An arginine on a strand of MazF, the mRNA interferase from Asanoa, sat where the two chains of an antibody Fv met, with side chains from both gathered around it. Every structure and binding outcome here came from a computational prediction, and nothing was measured in an assay.

The target sequence: MRAGTLYIADLGERHIRGAEQVGRRPVLIVHSHDYARIPNLALICPLTSTNRGVPNHVPLVPDAENGLRTPCFVMTEQIRAIDLGYLHRQVGRIGNAVLAEVLTILTERLIARR

The starting antibody: VH: QVQLQESGPGLVKPSETLSLTCTVSGFSIKNAELHWVRQAPGKGLEWLGVILYNGMAYYNTPFTSRLTISVDTSKNQFSLKLSSVTAADTAVYYCARIYKIGFDHWGQGTLVTVSS VL: EIVLTQSPDFQSVTPKEKVTITCRASQSISSKLHWYQQKPDQSPKLLIKHASTLESGIPSRFSGSGSGTDFTLTINSLEAEDAATYYCQQDDGFPLTFGQGTKLEIK

Predicted starting complex, target first:
Amino acid sequence: MRAGTLYIADLGERHIRGAEQVGRRPVLIVHSHDYARIPNLALICPLTSTNRGVPNHVPLVPDAENGLRTPCFVMTEQIRAIDLGYLHRQVGRIGNAVLAEVLTILTERLIARR
Amino acid sequence: QVQLQESGPGLVKPSETLSLTCTVSGFSIKNAELHWVRQAPGKGLEWLGVILYNGMAYYNTPFTSRLTISVDTSKNQFSLKLSSVTAADTAVYYCARIYKIGFDHWGQGTLVTVSS
Amino acid sequence: EIVLTQSPDFQSVTPKEKVTITCRASQSISSKLHWYQQKPDQSPKLLIKHASTLESGIPSRFSGSGSGTDFTLTINSLEAEDAATYYCQQDDGFPLTFGQGTKLEIK
Repeated sequence: MRAGTLYIADLGERHIRGAEQVGRRPVLIVHSHDYARIPNLALICPLTSTNRGVPNHVPLVPDAENGLRTPCFVMTEQIRAIDLGYLHRQVGRIGNAVLAEVLTILTERLIARR
Repeated sequence: QVQLQESGPGLVKPSETLSLTCTVSGFSIKNAELHWVRQAPGKGLEWLGVILYNGMAYYNTPFTSRLTISVDTSKNQFSLKLSSVTAADTAVYYCARIYKIGFDHWGQGTLVTVSS
Repeated sequence: EIVLTQSPDFQSVTPKEKVTITCRASQSISSKLHWYQQKPDQSPKLLIKHASTLESGIPSRFSGSGSGTDFTLTINSLEAEDAATYYCQQDDGFPLTFGQGTKLEIK
């Protein structure tokens, strides 16, 4: 699993409460291969097609490499660990510049600096 | 009980649009992938495409310009439209789901014949 | 696109014999390979998922093995009702693809 890869993932059933994204949808892998070798886990950010206009939602423009058909947004605040068994099918890969933007938001807003 | 059922016209004229609907029940479509698969008479299975609950769709390469799959969550239905059909599009059309792994439930199939 | 090639295309077998059907992928798909049975005029039926996991309700005479590019469906002690066409299908990437099918007849 490489950071920047999009997968179809199963985020759970509709009885999960709160603001968390649920259901089967595309997710972005955000862990490095070397760090996220914790057995059977991946760190992911879900995608949404809804533009809420907030800075922590990073836009993705559809292209041949990322495999998207409509504009989507990476929800960095929805980062979570999931079991690898919930990652199903690879969709594509995002560009390095967009991935760097996502990782910067995660480190500045969600993950403490060194 | 999980059910999927195809409906639509069995005869379509060349150059027109083939339109089918699949009605689903017995499961949460939010946790499933909704697929169309077809089988020409005497031939193998051919995957056409998939739609997710959020409206994102993926199509098999030969169909990207002609195929549209859509979902109507209020009716528990998803649909297939295939434009500019020819005799080569004559097939049994199946809707099927992937809930966790594999096509575990299929509709009964509907034969669509493309003929003048 | 990942191409799946089944072998053989057709096989005629006497009851109670062991049958082996192979599926080869054009690139590694790890264990993301599923097997289906289709009887005449019926929808396909899932038999084996993730190369080796038997679907609920499927008789234990069916088994699957393999990973990477080479996969095998085995039917131990064939029954008359096993006459069907068998398909492998990969779920590793888009587009999803099926093998061309293996038609199995019972003598």

Numbering runs sequentially along each chain. Antibody residues carry VH or VL, and the rest belong to MazF.

That arginine was R89. It formed salt bridges with VH E33 and VL D91, while VL F94 and VL L96 rested against it. VH E33 also paired with a second arginine, R24.

The first variant, VL D92A, left predicted affinity about the same. The aspartate had only grazed R89 and Q90. Alanine made a backbone hydrogen bond with Q90, which requires no particular side chain. The starting antibody remained the working design.

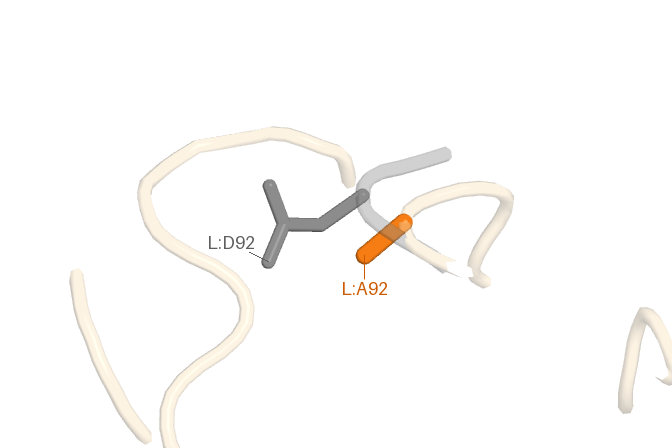
VL D92A, with the old side chain gray and the new one orange; target residues, blue in close-ups, were too distant to draw here. In every panel, a dashed line is a polar contact in that particular model; only those that persist from model to model count as bonds in the text.

VH Y59L/VL K32L was predicted to bind far more weakly. The tyrosine had leaned on R69, and the lysine had hydrogen-bonded to the backbone of H88, something a leucine side chain cannot do. The variant could not be placed reliably on MazF, and the effects of the two substitutions could not be separated.

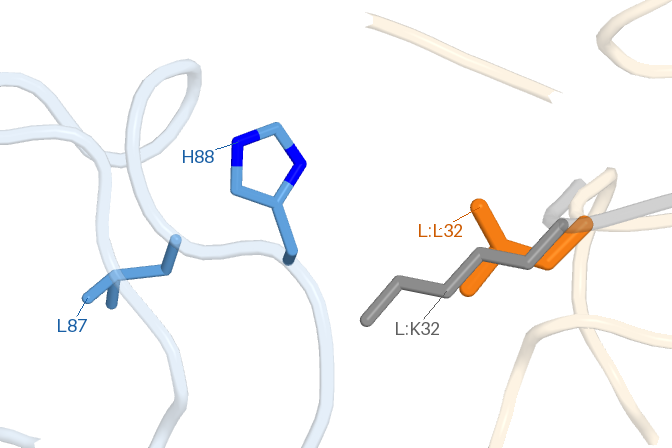
VL K32L beside target L87 and H88.

With VH E33D, predicted affinity was much lower. Glutamate had bridged R24 and R89, and no dependable binding arrangement emerged without it. Aspartate keeps the charge but is one carbon shorter, so it probably could not reach both arginines.

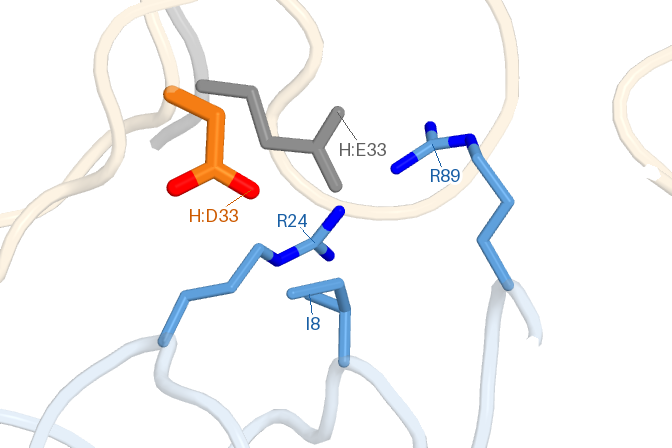
VH E33D, laid onto the earlier design's pose, with target I8, R24 and R89.

VL L96E also lowered predicted affinity sharply. Leucine had lain against R89, whereas the variant's contacts were too uncertain to read. An acid can suit an arginine, but this one already had two acidic partners, and a third may have brought repulsion.

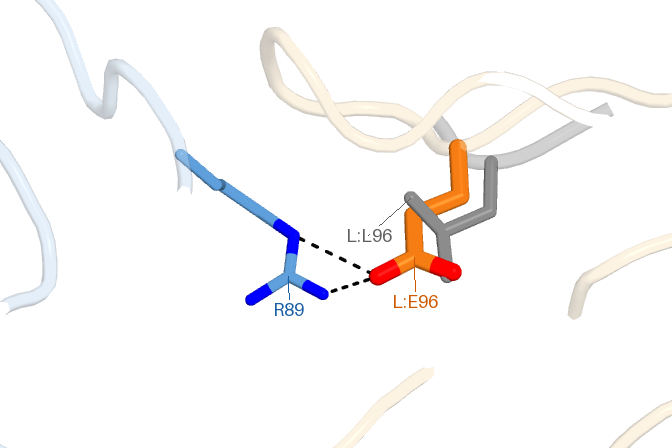
VL L96E beside target R89.

VH N54E was predicted to bind more tightly. Asparagine had merely brushed R25, P26 and S49. Glutamate formed a salt bridge with R25 and hydrogen bonds with T48 and S49, including the serine's backbone, while elsewhere VH K100 paired with D10. Added length and negative charge seemed to turn loose proximity into a polar network. This became the working design.

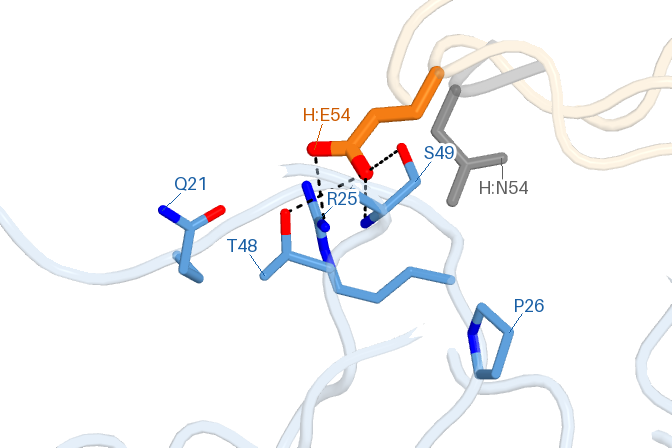
VH N54E among target Q21, R25, P26, T48 and S49.

For VH E33W, predicted binding was far weaker. Tryptophan removed the charge that had held R24 and R89, and no trustworthy complex resulted. Together with the aspartate variant, this suggested that the position needed both charge and reach.

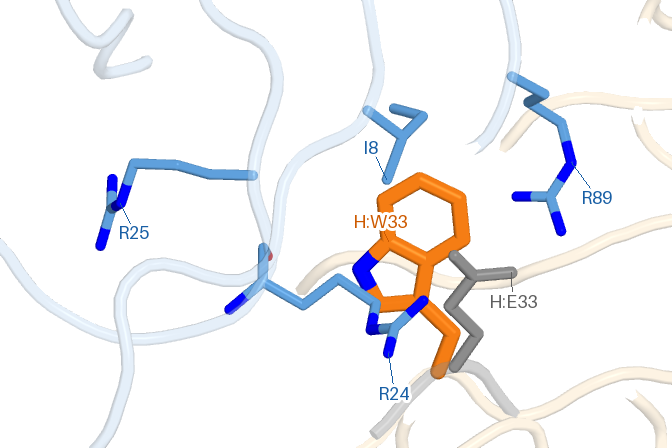
VH E33W, laid onto the earlier design's pose, with target I8, R24, R25 and R89.

VH K30T/Y53H made little difference to predicted affinity and was not kept. Threonine preserved the lysine's backbone-to-backbone hydrogen bond with R24, and neither ring at VH position 53 touched MazF consistently. Apparently neither side chain had been contributing much.

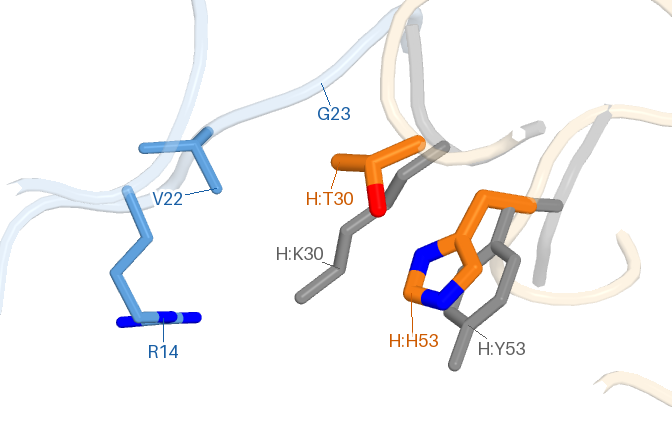
VH K30T/Y53H with target R14, V22 and G23.

VL K32N was predicted to bind much more weakly. The lysine had reached the backbone of H88, and the variant settled into no clear pose. Asparagine can donate hydrogen bonds, but like the earlier leucine it is shorter and uncharged, so length or charge probably mattered.

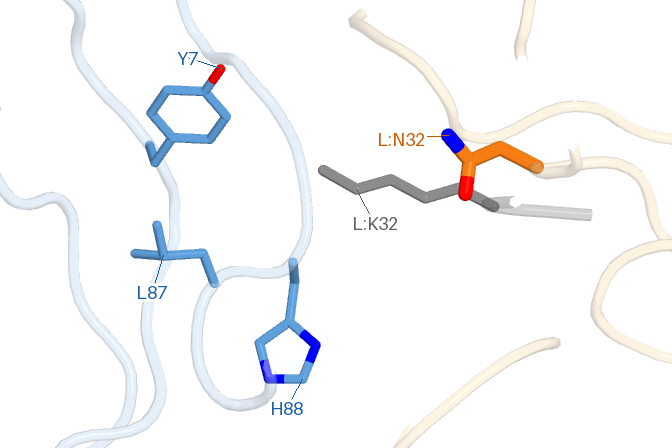
VL K32N near target Y7, L87 and H88.

On its own, VH Y53H left predicted binding essentially unchanged. Tyrosine had no lasting contact and histidine only skimmed R25, as might be expected at the rim of an interface. The tyrosine stayed.

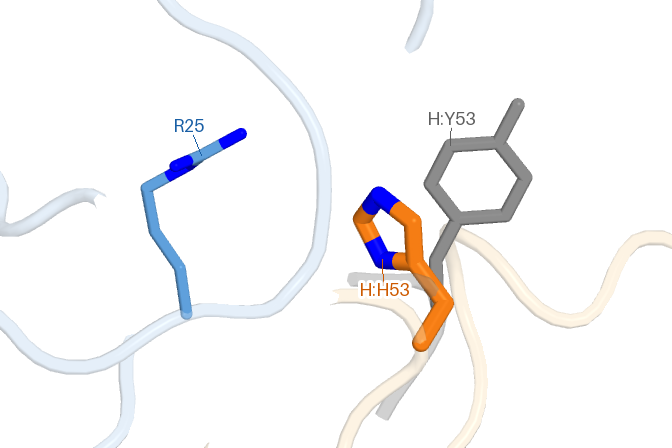
VH Y53H beside target R25.

VL D92A returned, now alongside VH E54, and predicted affinity again held level. This time aspartate and alanine both made the backbone hydrogen bond with Q90, so the side chain appeared dispensable. The working design did not change.

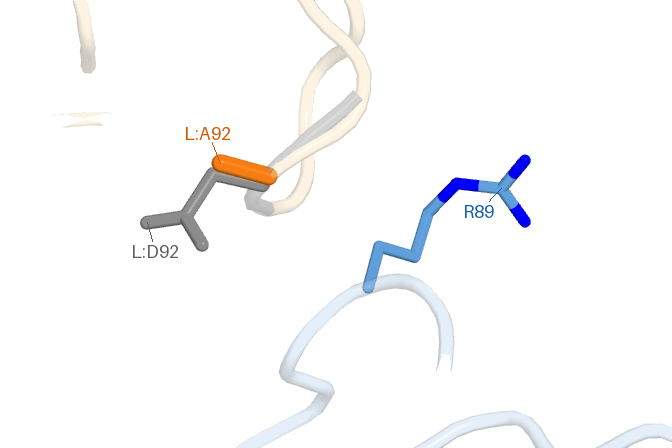
VL D92A beside target R89.

One position earlier, VL D91S gave much lower predicted affinity. This aspartate had formed a salt bridge with R89, which a small, neutral serine cannot replace, and the variant had no reliable pose. Two neighboring acids thus behaved very differently, probably because only one was paired with the arginine.

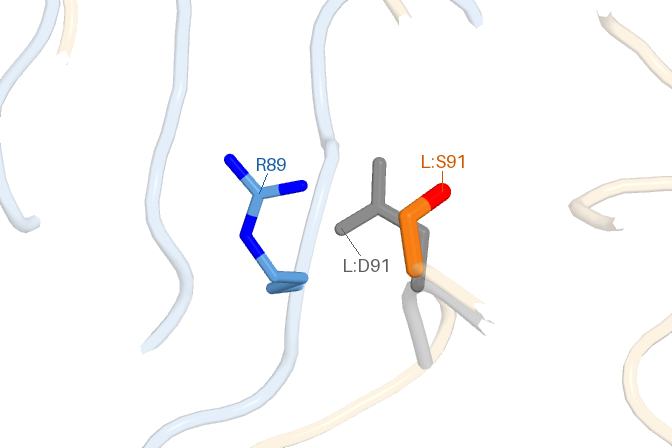
VL D91S beside target R89.

Predicted binding was far weaker with VL L96W. Leucine had fitted against R89, but the new complex was too uncertain to show contacts. The large ring may have crowded the arginine. Neither charge nor bulk had served in place of this leucine.

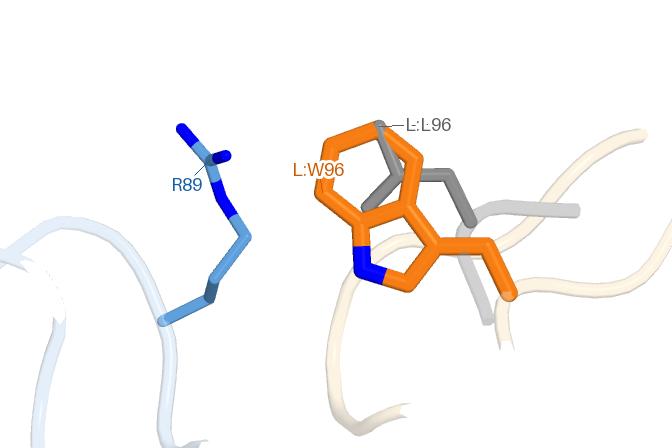
VL L96W beside target R89.

VH G55N/VL G93R raised predicted affinity. VH position 55 made no stable contact before or after, whereas the new VL arginine lay against Q90, which glycine had scarcely reached. Hydrogen bonds involving backbone appeared between VH T64 and R69 and between VL D91 and R89. Meanwhile, VH K100 lost its salt bridge with D10, VH Y58 its packing with I8, and VL L96 its packing with R89. Neither substitution could be credited alone, and both entered the working design.

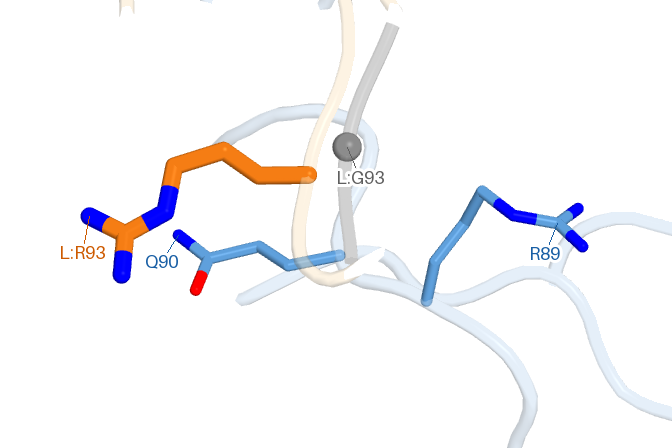
VL G93R with target R89 and Q90.

With VH Y58N, predicted affinity was higher. Tyrosine had rested on P26, G67 and V91. Asparagine instead hydrogen-bonded to the backbone of G67 and lay against R69, so a compact polar group may have suited this target loop better than a broad ring. Packing appeared between VH E54 and T48 and returned between VL L96 and R89, although VH Y59 eased away from R69 and the two newly gained backbone bonds disappeared. The substitution was carried forward.

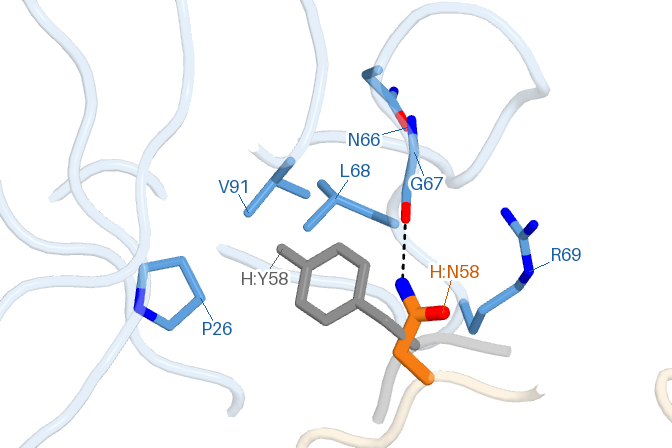
VH Y58N with target P26, V91 and the stretch from N66 to R69.

VL D92K was predicted to bind about as tightly as the working design and was set aside. Lysine kept the backbone bond with Q90 but gave up the aspartate's additional hydrogen bond to it. VL R93 gained packing with Q90, while VH E54 lost its packing with T48 and VL K32 its bond to H88. Even charge reversal was tolerated, consistent with a position that worked through its backbone. The result also hinted that the H88 bond alone did not explain the value of VL K32.

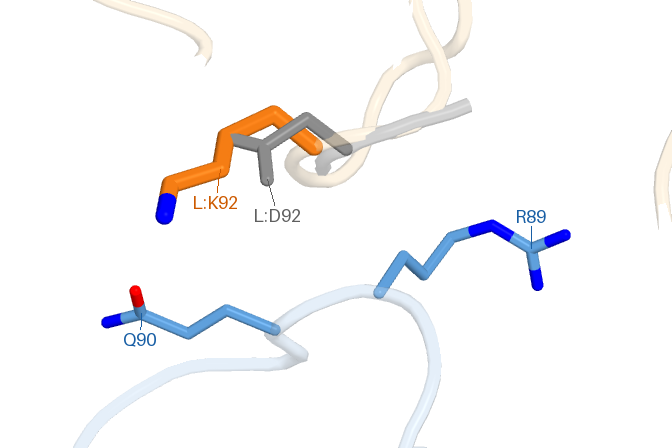
VL D92K with target R89 and Q90.

Predicted affinity fell steeply with VH K100Y/VL F94L. The lysine's backbone hydrogen bond with R24 gave way to glancing contacts between tyrosine and R24 and H88. Leucine, like phenylalanine, sat against R89 and V91, and it added a backbone bond with Q90. VH gained other contacts with T48 and R69, but VH E54 and VL L96 lost packing. A looser hold on R24 or the missing aromatic ring could have been responsible, and the pair left that open.

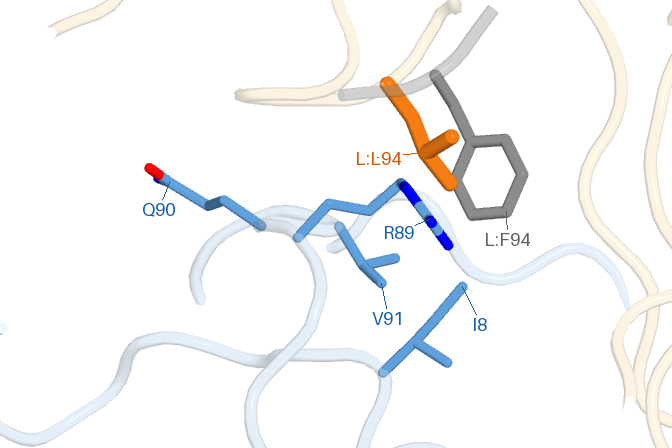
VL F94L among target I8, R89, Q90 and V91.

VL D91E was predicted to bind far more weakly. Yet glutamate kept the salt bridge with R89 and also packed against it. VL R93 and VL F94 gained contacts with Q90, while packing was lost between VL L96 and R89 and between VH E54 and T48. These contacts did not readily explain so large a drop, though the extra carbon may have strained the fit around R89.

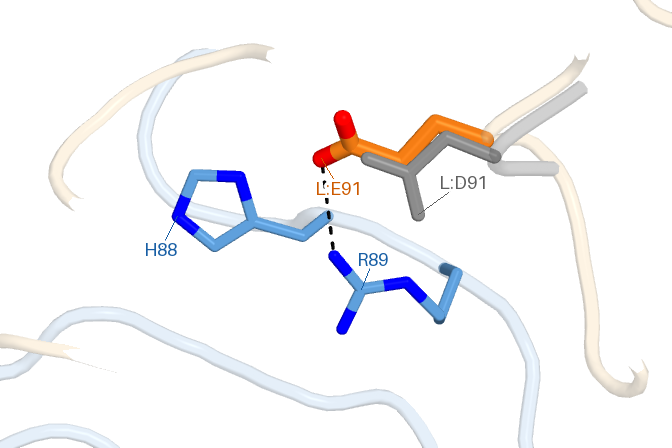
VL D91E beside target H88 and R89.

VH Y59N/VL D91Q had much lower predicted affinity. VH position 59 stayed at the fringe of R69, while glutamine touched R89 without the aspartate's salt bridge. VH N31 and VH M56 gained contacts, but VH E54, VH K100 and VL K32 lost some. The missing salt bridge was a likely cause, given the other substitutions at VL D91, although this variant did not isolate it.

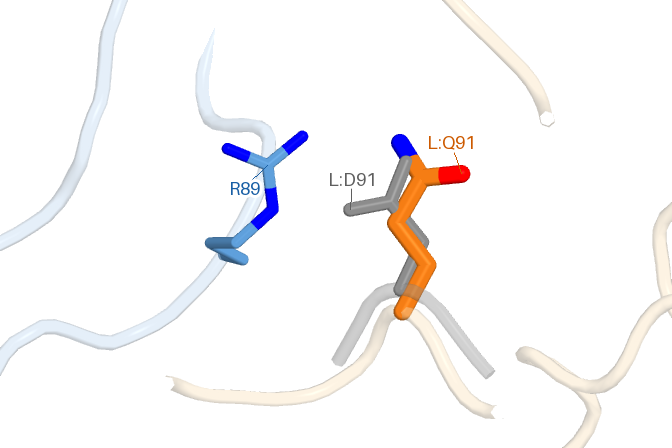
VL D91Q beside target R89.

The best design overall carried VH N54E/G55N/Y58N and VL G93R. It was predicted to bind far more tightly than the start, with moderate confidence in its modelled interface.

Its sequence: VH: QVQLQESGPGLVKPSETLSLTCTVSGFSIKNAELHWVRQAPGKGLEWLGVILYENMANYNTPFTSRLTISVDTSKNQFSLKLSSVTAADTAVYYCARIYKIGFDHWGQGTLVTVSS VL: EIVLTQSPDFQSVTPKEKVTITCRASQSISSKLHWYQQKPDQSPKLLIKHASTLESGIPSRFSGSGSGTDFTLTINSLEAEDAATYYCQQDDRFPLTFGQGTKLEIK

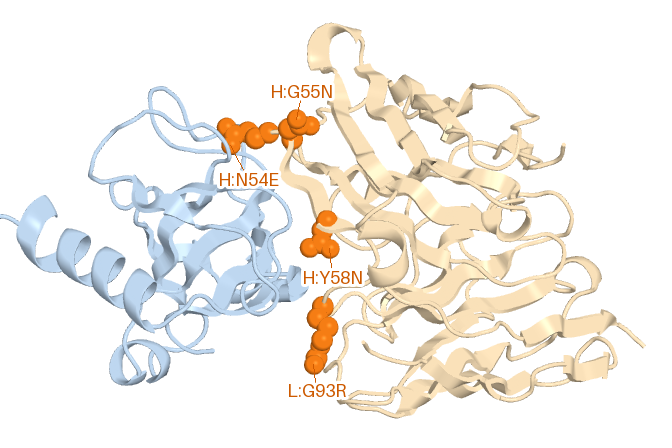
The final complex, with MazF pale blue, the antibody pale orange, and side chains that differ from the start as orange spheres.

So what did MazF want from a binder? The predictions favored acids of well-matched length at its arginines: glutamate at VH 33 between R24 and R89, aspartate at VL 91 against R89, and glutamate at VH 54 for R25, T48 and S49. Around those, they favored a medium-sized hydrophobic leucine at VL 96, a long, positive lysine at VL 32, and a small, polar asparagine at VH 58. VH N55 with VL R93 was supported only as a pair, as was keeping VH K100 with VL F94.

VH 30, VH 53 and VL 92 tolerated the substitutions tried. What the predictions argued against was shortening and neutralizing VL K32, adding bulk or another acid at VL 96, and replacing either acid at R89, even with one that differed by a single carbon.